Engineer: This site offers little exposed grease. It is mostly charged and polar side chains on helices, next to a loop with accessible backbone. How does an antibody grip that?

Analyst: It has to compete with water for those groups. Every effect here comes from a computed structure and its predicted interface, with no experiment to confirm it.

Engineer: The target is the nitrogen regulatory protein P-II from Bacillota: MKEVWAVIRMNKVTQTKKALIEKGFNGLTAMKVMGRGHSLRDLDKIPDVEDKHEEREMLLESMLKGGRLIPKRLLLLVVPDEDVQKAVQTIIEVNKEGHSGDGKIFVLPVADAARVRTGDRGEEAI

The starting Fv, numbered sequentially along each chain, is our first reference: VH: DVQLQESGPGLVKPSQSLSLTCTVTGYSITSARMSNWIRQFPGNKLEWMGYINFNGYIKYNPSLKSRISITRDTSKNQFFLQLNSVTTEDTATYYCAIENSSFAYWGQGTLVTVSA VL: DIVLTQSPTIMSVSPGEKVTLTCSASSSVSKYYLYWYQQKPGSSPKVWIYSGSKLASGVPARFSGSGSGTSYSLTISSMEAEDAASYFCLQDGLSSRTFGGGTKLELK

Predicted starting complex, target first:
């Protein structure tokens, strides 16, 4: 069993959840998280400070050096080993735009799972 | 060990509804990821009709969406196909199938002929 | 919908010859959604290859799958009599599931 851990854009959450449910993946958990925004696309959120070049330069430098944390979504699901690549591909296809910030997916081992209602273990629990 | 059996009328008149039952033994339909209906036309062309997955979500082939219905009865370990407003072009062998990522079990198929 | 085209419709091959069956997609399909099915006369189809290249349980090692994007292939390194069957590709993408038209592989 593996846990699929996807950090994705806020505006892609509903579509990603729908695609995963339609492909027969369940046990999906979603959390609000904060992540670094390093792409130039994040600069569109900086207020326009025309005629104040030095102030704009300082703001851009601060953003590039430390990076602002911006809202993201963490999606979690646990799948059998043979399902990992299909789950990952489903998330990629919904979220891919070809830009920095499209998201990252981590695949983590899961030693065991249990369903609280029934006591089922392993793959039966997911 | 795992067996699927399609059952229902082999002859249906045009404009009526086609109704089939898939009875599954040896495996729970709620343990399988997807429970599918597939048909094979004369000339061997295969068409996926739709599925109901283990959590009850249903997806249909868009070409059939206006006239197809898939349901299930988990207590009897059965799932069902209804195809409305049939024509002679719906004459085919109808299969049910259950699957997970590592396996697929298909029924033997049942021929349904649509003729006046 | 993604259209899968398999050509030729019928292929006759002598024992021991290498066989390559092709499946062309009308738009890009991830290999993780790409399946091959084998069907013998009088029987239902069986999963033969999944994820574009992985052999289903019990499939002989002489079979292989390859490809990406819009072009996929099933290869038999040396034709055996038991390999005579119809072969269908299937894509299981986000929008729908579609089968190719199939190739009937006959022993010459």
């Amino acid at each position: 069993m593996k846990e699929v851990w996807a950090v994705i854009r806020m505006n892609k959450v509903t579509q990603t959840k729908k695609a995963l449910i339609e492909k027969g993946f369940n046990g999906l958990t979603a959390m609000k998280v904060m992540g670094r925004g390093h792409s130039l696309r994040d600069l569109d959120k900086i207020p326009d400070v025309e005629d104040k070049h030095e102030e704009r330069e300082m703001l851009l430098e601060s953003m590039l050096k430390g990076g602002r944390l911006i809202p993201k979504r963490l999606l979690l699901l646990v799948v059998p080993d043979e399902d990992v690549q299909k789950a990952v591909q489903t998330i990629i296809e919904v979220n891919k735009e070809g830009h920095s910030g499209d998201g990252k997916i981590f695949v983590l081992p899961v030693a065991d799972a249990a369903r609280v209602r029934t006591g089922d273990r392993g793959e039966e629990a997911i | 060990d795992v067996q699927l059996q399609e059952s229902g009328p082999g002859l249906v008149k045009p404009s009526q509804s086609l109704s089939l039952t898939c009875t599954v033994t040896g495996y729970s339909i709620t343990s399988a990821r997807m429970s599918n209906w597939i048909r094979q036309f004369p000339g061997n062309k295969l068409e996926w009709m739709g599925y109901i997955n283990f959590n009850g979500y249903i997806k249909y082939n868009p070409s059939l969406k206006s006239r197809i219905s898939i349901t299930r009865d988990t207590s009897k370990n059965q799932f069902f196909l209804q195809l409305n407003s049939v024509t002679t072009e719906d004459t085919a062998t109808y299969y049910c199938a259950i699957e997970n990522s590592s396996f697929a079990y298909w029924g033997q198929g049942t021929l349904v002929t649509v003729s006046a | 919908d993604i259209v899968l085209t398999q050509s030729p419709t019928i292929m006759s091959v002598s024992p021991g010859e290498k066989v390559t069956l092709t499946c062309s997609a009308s738009s890009s399909v991830s290999k993780y959604y790409l399946y091959w099915y084998q069907q013998k006369p009088g029987s239902s189809p069986k999963v033969w290859i999944y994820s574009g290249s992985k052999l289903a349980s019990g499939v002989p090692a002489r079979f292989s799958g390859s490809g990406s994007g819009t072009s996929y292939s099933l290869t038999i390194s040396s034709m055996e009599a038991e390999d005579a069957a119809s072969y269908f590709c299937l894509q299981d993408g986000l929008s729908s599931r579609t089968f190719g038209g199939g190739t009937k592989l006959e022993l010459k």

We begin with heavy R33, which lies against target G24 and F25 and forms a salt bridge with D83. Rate R33L: helps, hurts, or neutral?

Analyst: It hurts badly in the prediction. No reliable binding pose emerges. Leucine cannot pair with D83, so the lost charge is a likely cause.

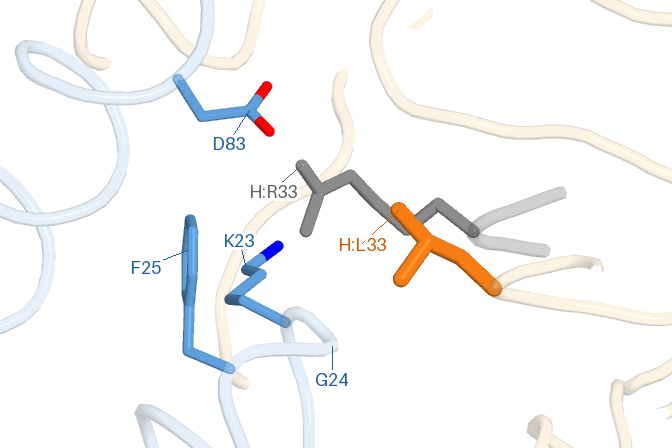
Heavy R33L near target K23, G24, F25 and D83, with the old side chain gray, the new one orange and the target blue. Here and below, any dashes link polar atoms that lie close in one sampled model; some don't hold up in repeat predictions, and the text doesn't count them.

Engineer: Heavy K59 only grazes target E22. Suppose K59N were introduced. What would happen to binding?

Analyst: Probably little change. Asparagine makes no lasting contact, but the lysine apparently has little to lose. The reference stands.

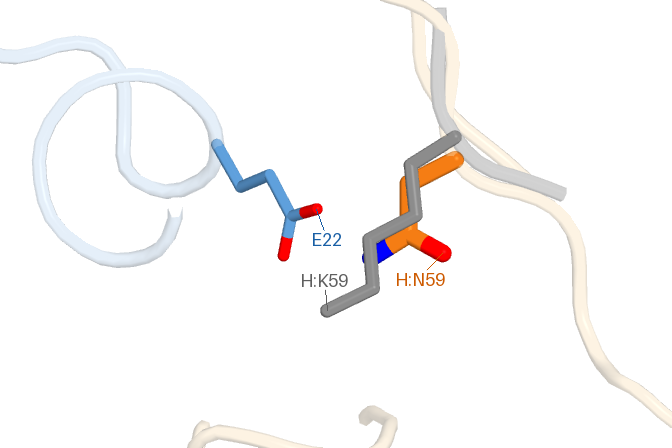
Heavy K59N beside target E22.

Engineer: Light D92 forms salt bridges with target K23 and K86, and its backbone hydrogen-bonds to K23. With D92N, would this be a poorer binder?

Analyst: Yes, a far poorer one is predicted, with no trustworthy pose. Asparagine removes the charge between two lysines, though without a pose the cause stays uncertain.

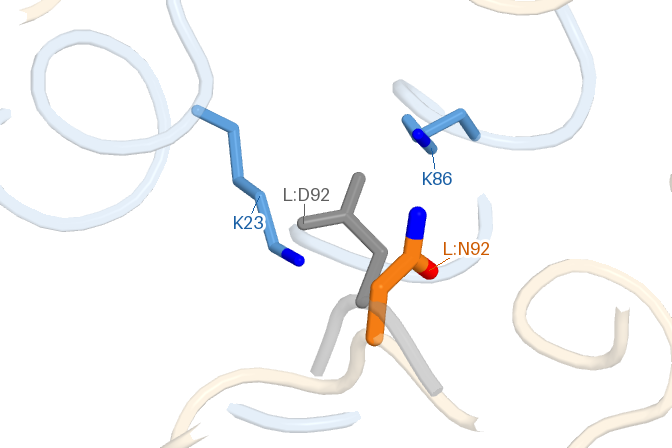
Light D92N with target K23 and K86.

Engineer: Heavy M34 rests against target K23. Say we engineered in M34N. Gain, loss, or no real change?

Analyst: No real change is expected. Asparagine lets go of K23, suggesting that this contact contributes little. We keep methionine.

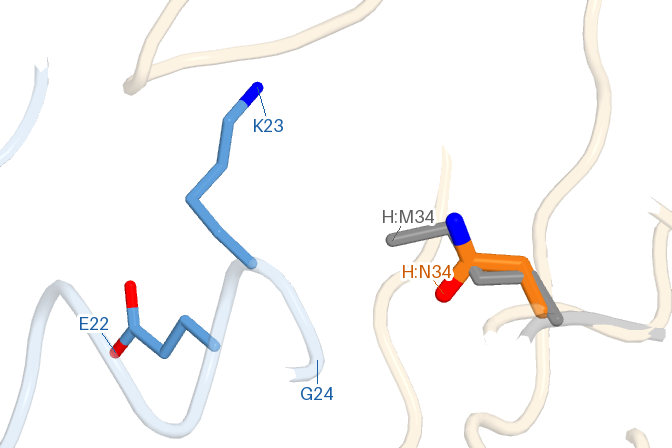
Heavy M34N near target E22, K23 and G24.

Engineer: Back to heavy R33, on target G24, F25 and D83, along with heavy S101, which touches E82 and hydrogen-bonds to D83. How do you rate R33K plus S101T?

Analyst: The pair is predicted to help and becomes the reference. Lysine keeps the D83 salt bridge, threonine keeps both serine contacts, and heavy S102 gains a hydrogen bond to E82. The acidic patch seems better matched, but neither mutation can take the credit alone.

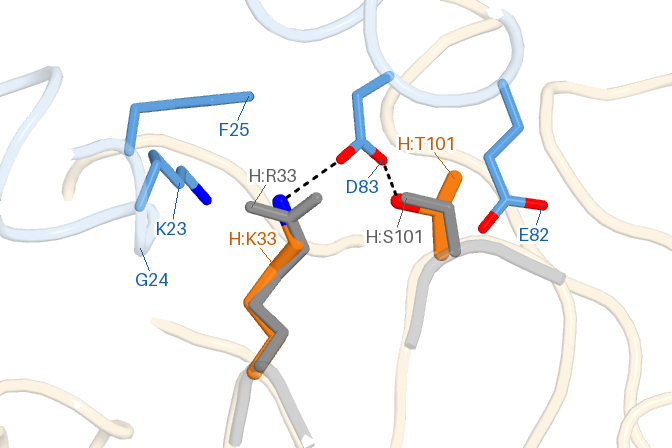
Heavy R33K and S101T with target K23, G24, F25, E82 and D83.

Engineer: Light Y33 lies across target K86, Q89 and E93 and hydrogen-bonds to T90. What would happen with Y33W?

Analyst: Binding would likely improve, so we carry it forward. Tryptophan also covers K23 and T90, and its hydrogen bond goes to E93. Light Y35 now presses on K86, and light L94 on T90. The larger ring probably suits the carbon-rich stems of these polar side chains while still offering a donor.

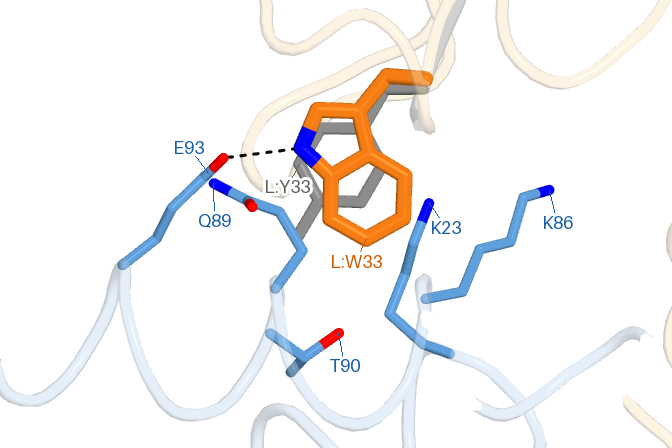
Light Y33W with target K23, K86, Q89, T90 and E93.

Engineer: Heavy F54 sits against target G24 and N26. Would F54N make a poorer binder?

Analyst: No, a better one is predicted, and it is the new reference. Asparagine stays against G24 and hydrogen-bonds to its backbone, while heavy N55 gains packing and a backbone hydrogen bond at I21. Glycine leaves the main chain accessible, which plausibly favors a small amide over a ring.

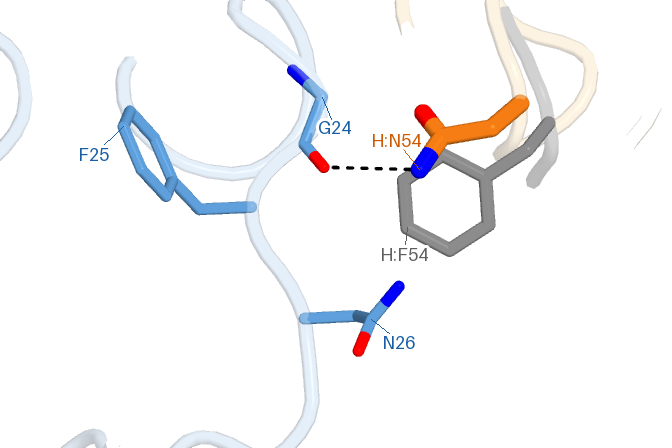
Heavy F54N beside target G24, F25 and N26.

Engineer: Heavy Y51 hydrogen-bonds to the backbone of target E22. Is Y51F a gain, a loss, or no real change?

Analyst: No real change in predicted binding. Phenylalanine only brushes E22, and light S30 loses its hydrogen bond to Q89. The hydroxyl looks dispensable, though the reference keeps it.

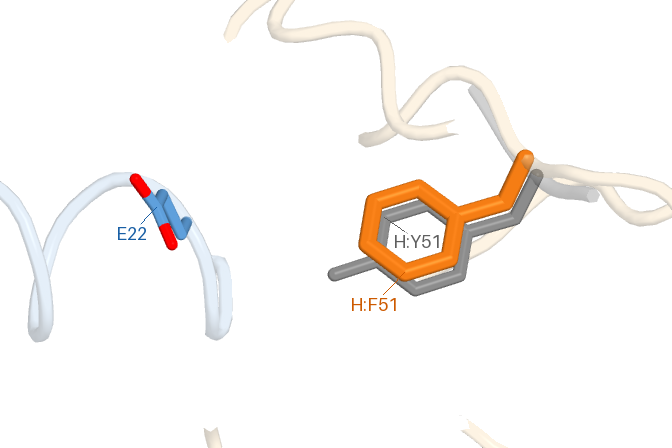
Heavy Y51F next to target E22.

Engineer: In the reference, heavy N53 hydrogen-bonds to the backbone of target I21 and E22. Your rating for N53R?

Analyst: It hurts the modelled binding severely. Arginine reaches the backbone of E22 and K23 but brings its positive charge close to K23. Heavy K33 and N54 both lose hydrogen bonds to the G24 backbone, and heavy M34 leaves K23. Bulk and repulsion probably disrupt the network.

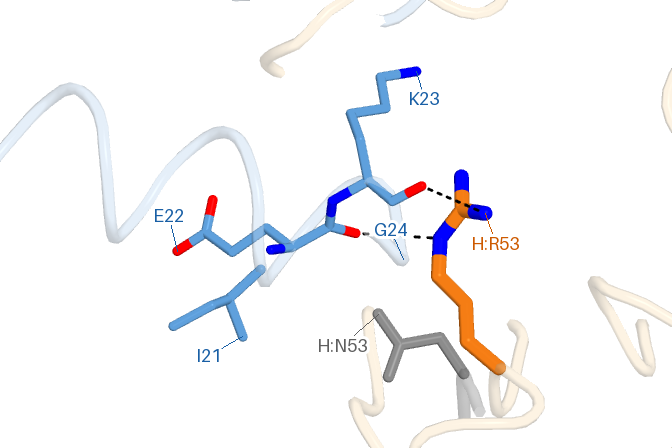
Heavy N53R among target I21, E22, K23 and G24.

Engineer: Heavy N100 scarcely reaches target E82, while light S30 touches and hydrogen-bonds to Q89. Suppose heavy N100P and light S30E came in together?

Analyst: Binding would probably weaken sharply. Proline makes no stable contact, heavy T101 loses its D83 hydrogen bond and K86 packing, and heavy S102 loses its bond to E82. Glutamate still touches Q89, without the hydrogen bond, and sits near the like charge of E93. Loop distortion, repulsion or both could be responsible.

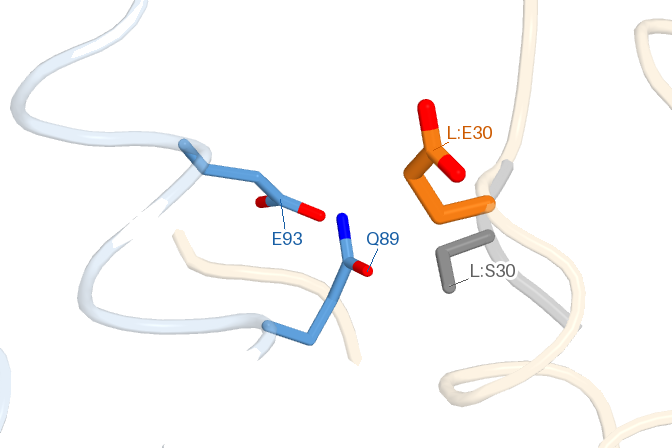
Light S30E near target Q89 and E93.

Engineer: Heavy Y51 still has its bond to the target's E22 backbone. Would Y51H leave us a poorer binder?

Analyst: No, it is predicted to be about as good, so the reference holds. Histidine hardly meets E22, and heavy Y57 trades its E22 hydrogen bond for contact with I21. As with phenylalanine, losing the backbone bond seems cheap.

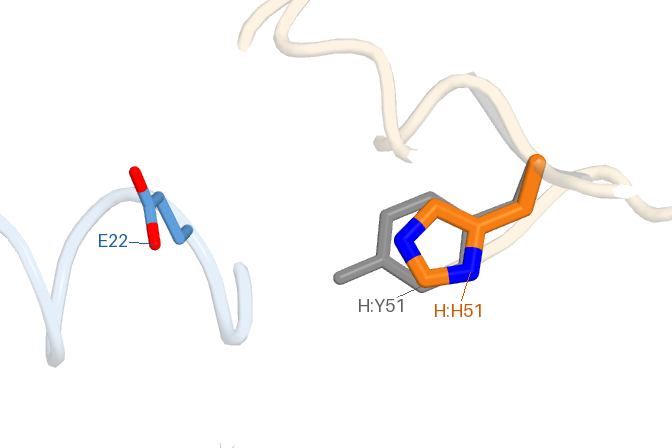
Heavy Y51H next to target E22.

Engineer: Light D92 now has one salt bridge, to target K86, plus its backbone bond to K23. Say we put in D92T. Gain, loss, or no real change?

Analyst: No real change is computed, and aspartate stays. Threonine keeps the backbone bond, while the salt bridge and the light S30 bond to Q89 disappear. So charge alone cannot explain the asparagine result. The reference has changed since then and may be more tolerant, but the contacts don't settle it.

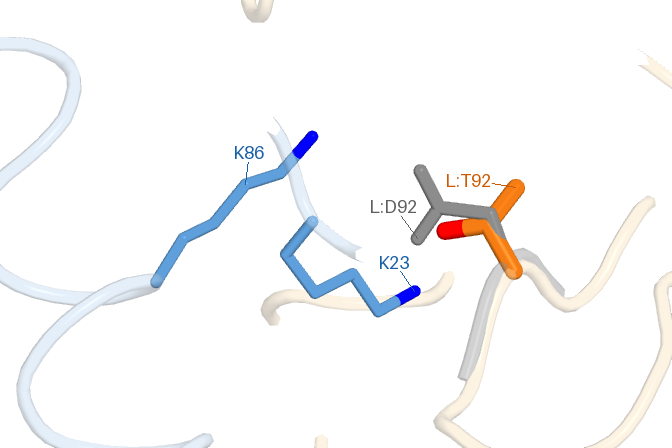
Light D92T with target K23 and K86.

Engineer: Heavy Y57 leans on target E22 and hydrogen-bonds to it. Does Y57L help, hurt, or neither?

Analyst: The prediction is neutral, leaving the reference as it is. Leucine lies against I21 and E22, and that packing may offset the missing bond.

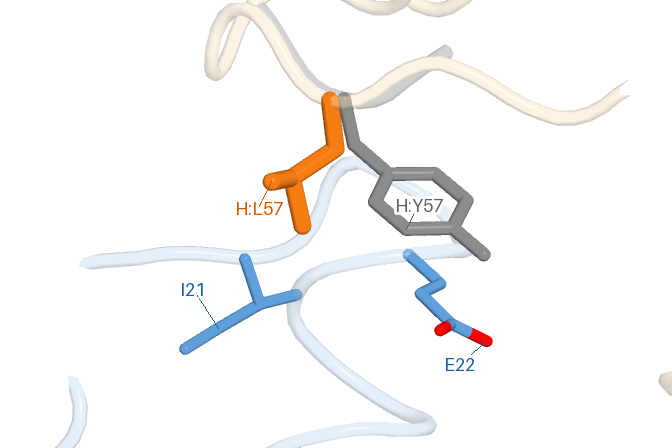
Heavy Y57L beside target I21 and E22.

Engineer: Light Y32 covers target Q85 and Q89. Light W33 spans K23, K86, Q89, T90 and E93, bonding to E93. What would Y32E with W33Y do?

Analyst: They would probably weaken binding. Glutamate retains both glutamine contacts, tyrosine bonds to T90, and light S30 gains a bond to E93. But light L94 loses T90, and heavy T101 and light Y35 stop packing against K86. That fits the reversal of the earlier tryptophan gain, although Y32E's share is unknown.

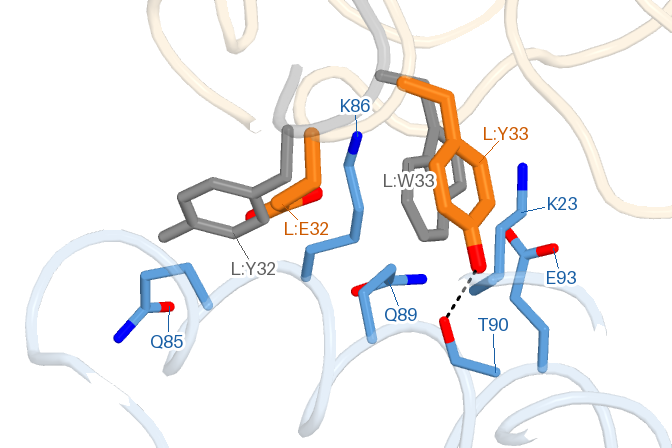
Light W33Y and Y32E with target K23, Q85, K86, Q89, T90 and E93.

Engineer: Heavy N53 donates hydrogen bonds to the target backbone at I21 and E22. Would N53D give a poorer binder?

Analyst: Yes, a much poorer one is expected. Aspartate only skims I21, G24 and N26, and heavy K33 and N54 again lose their G24 bonds. It matches asparagine in size but cannot donate to carbonyls. Taken with arginine, this suggests the position needs a compact, neutral donor.

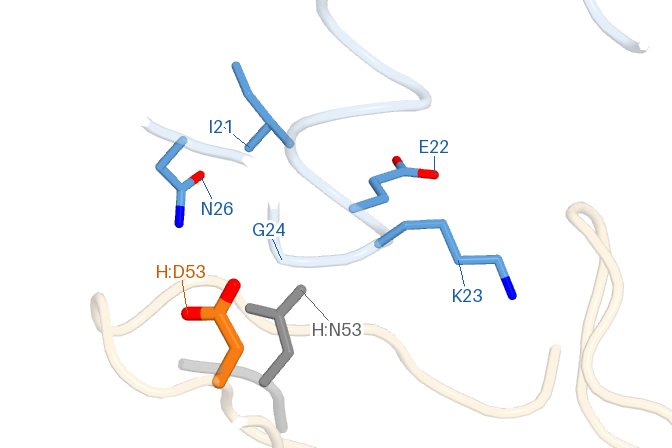
Heavy N53D among target I21, E22, K23, G24 and N26.

Engineer: Which design is best overall?

Analyst: The reference from round seven, with heavy R33K, F54N and S101T and light Y33W. It has a confidently modelled interface and is predicted to bind far better than the start: VH: DVQLQESGPGLVKPSQSLSLTCTVTGYSITSAKMSNWIRQFPGNKLEWMGYINNNGYIKYNPSLKSRISITRDTSKNQFFLQLNSVTTEDTATYYCAIENTSFAYWGQGTLVTVSA VL: DIVLTQSPTIMSVSPGEKVTLTCSASSSVSKYWLYWYQQKPGSSPKVWIYSGSKLASGVPARFSGSGSGTSYSLTISSMEAEDAASYFCLQDGLSSRTFGGGTKLELK

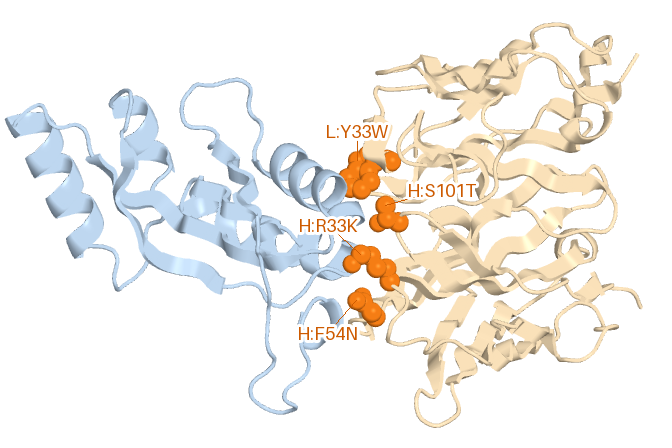
The final complex, with the target pale blue, the binder pale orange and the changed side chains as orange spheres.

Engineer: So what does this target want from a binder?

Analyst: The predictions favor small amides at heavy 53 and 54, bonding to the target backbone from I21 to G24. They favor a positive charge at heavy 33 for D83, with small hydroxyl side chains at heavy 101 and 102 for D83 and E82. At light 33, they prefer tryptophan across the helix from K86 to E93. Heavy 34, 51, 57 and 59 tolerate the substitutions tried.

They argue against leucine at heavy 33, either charge at heavy 53, and heavy P100 combined with light E30. Light 92 needs care: aspartate and threonine fare alike, yet asparagine does badly in the starting design.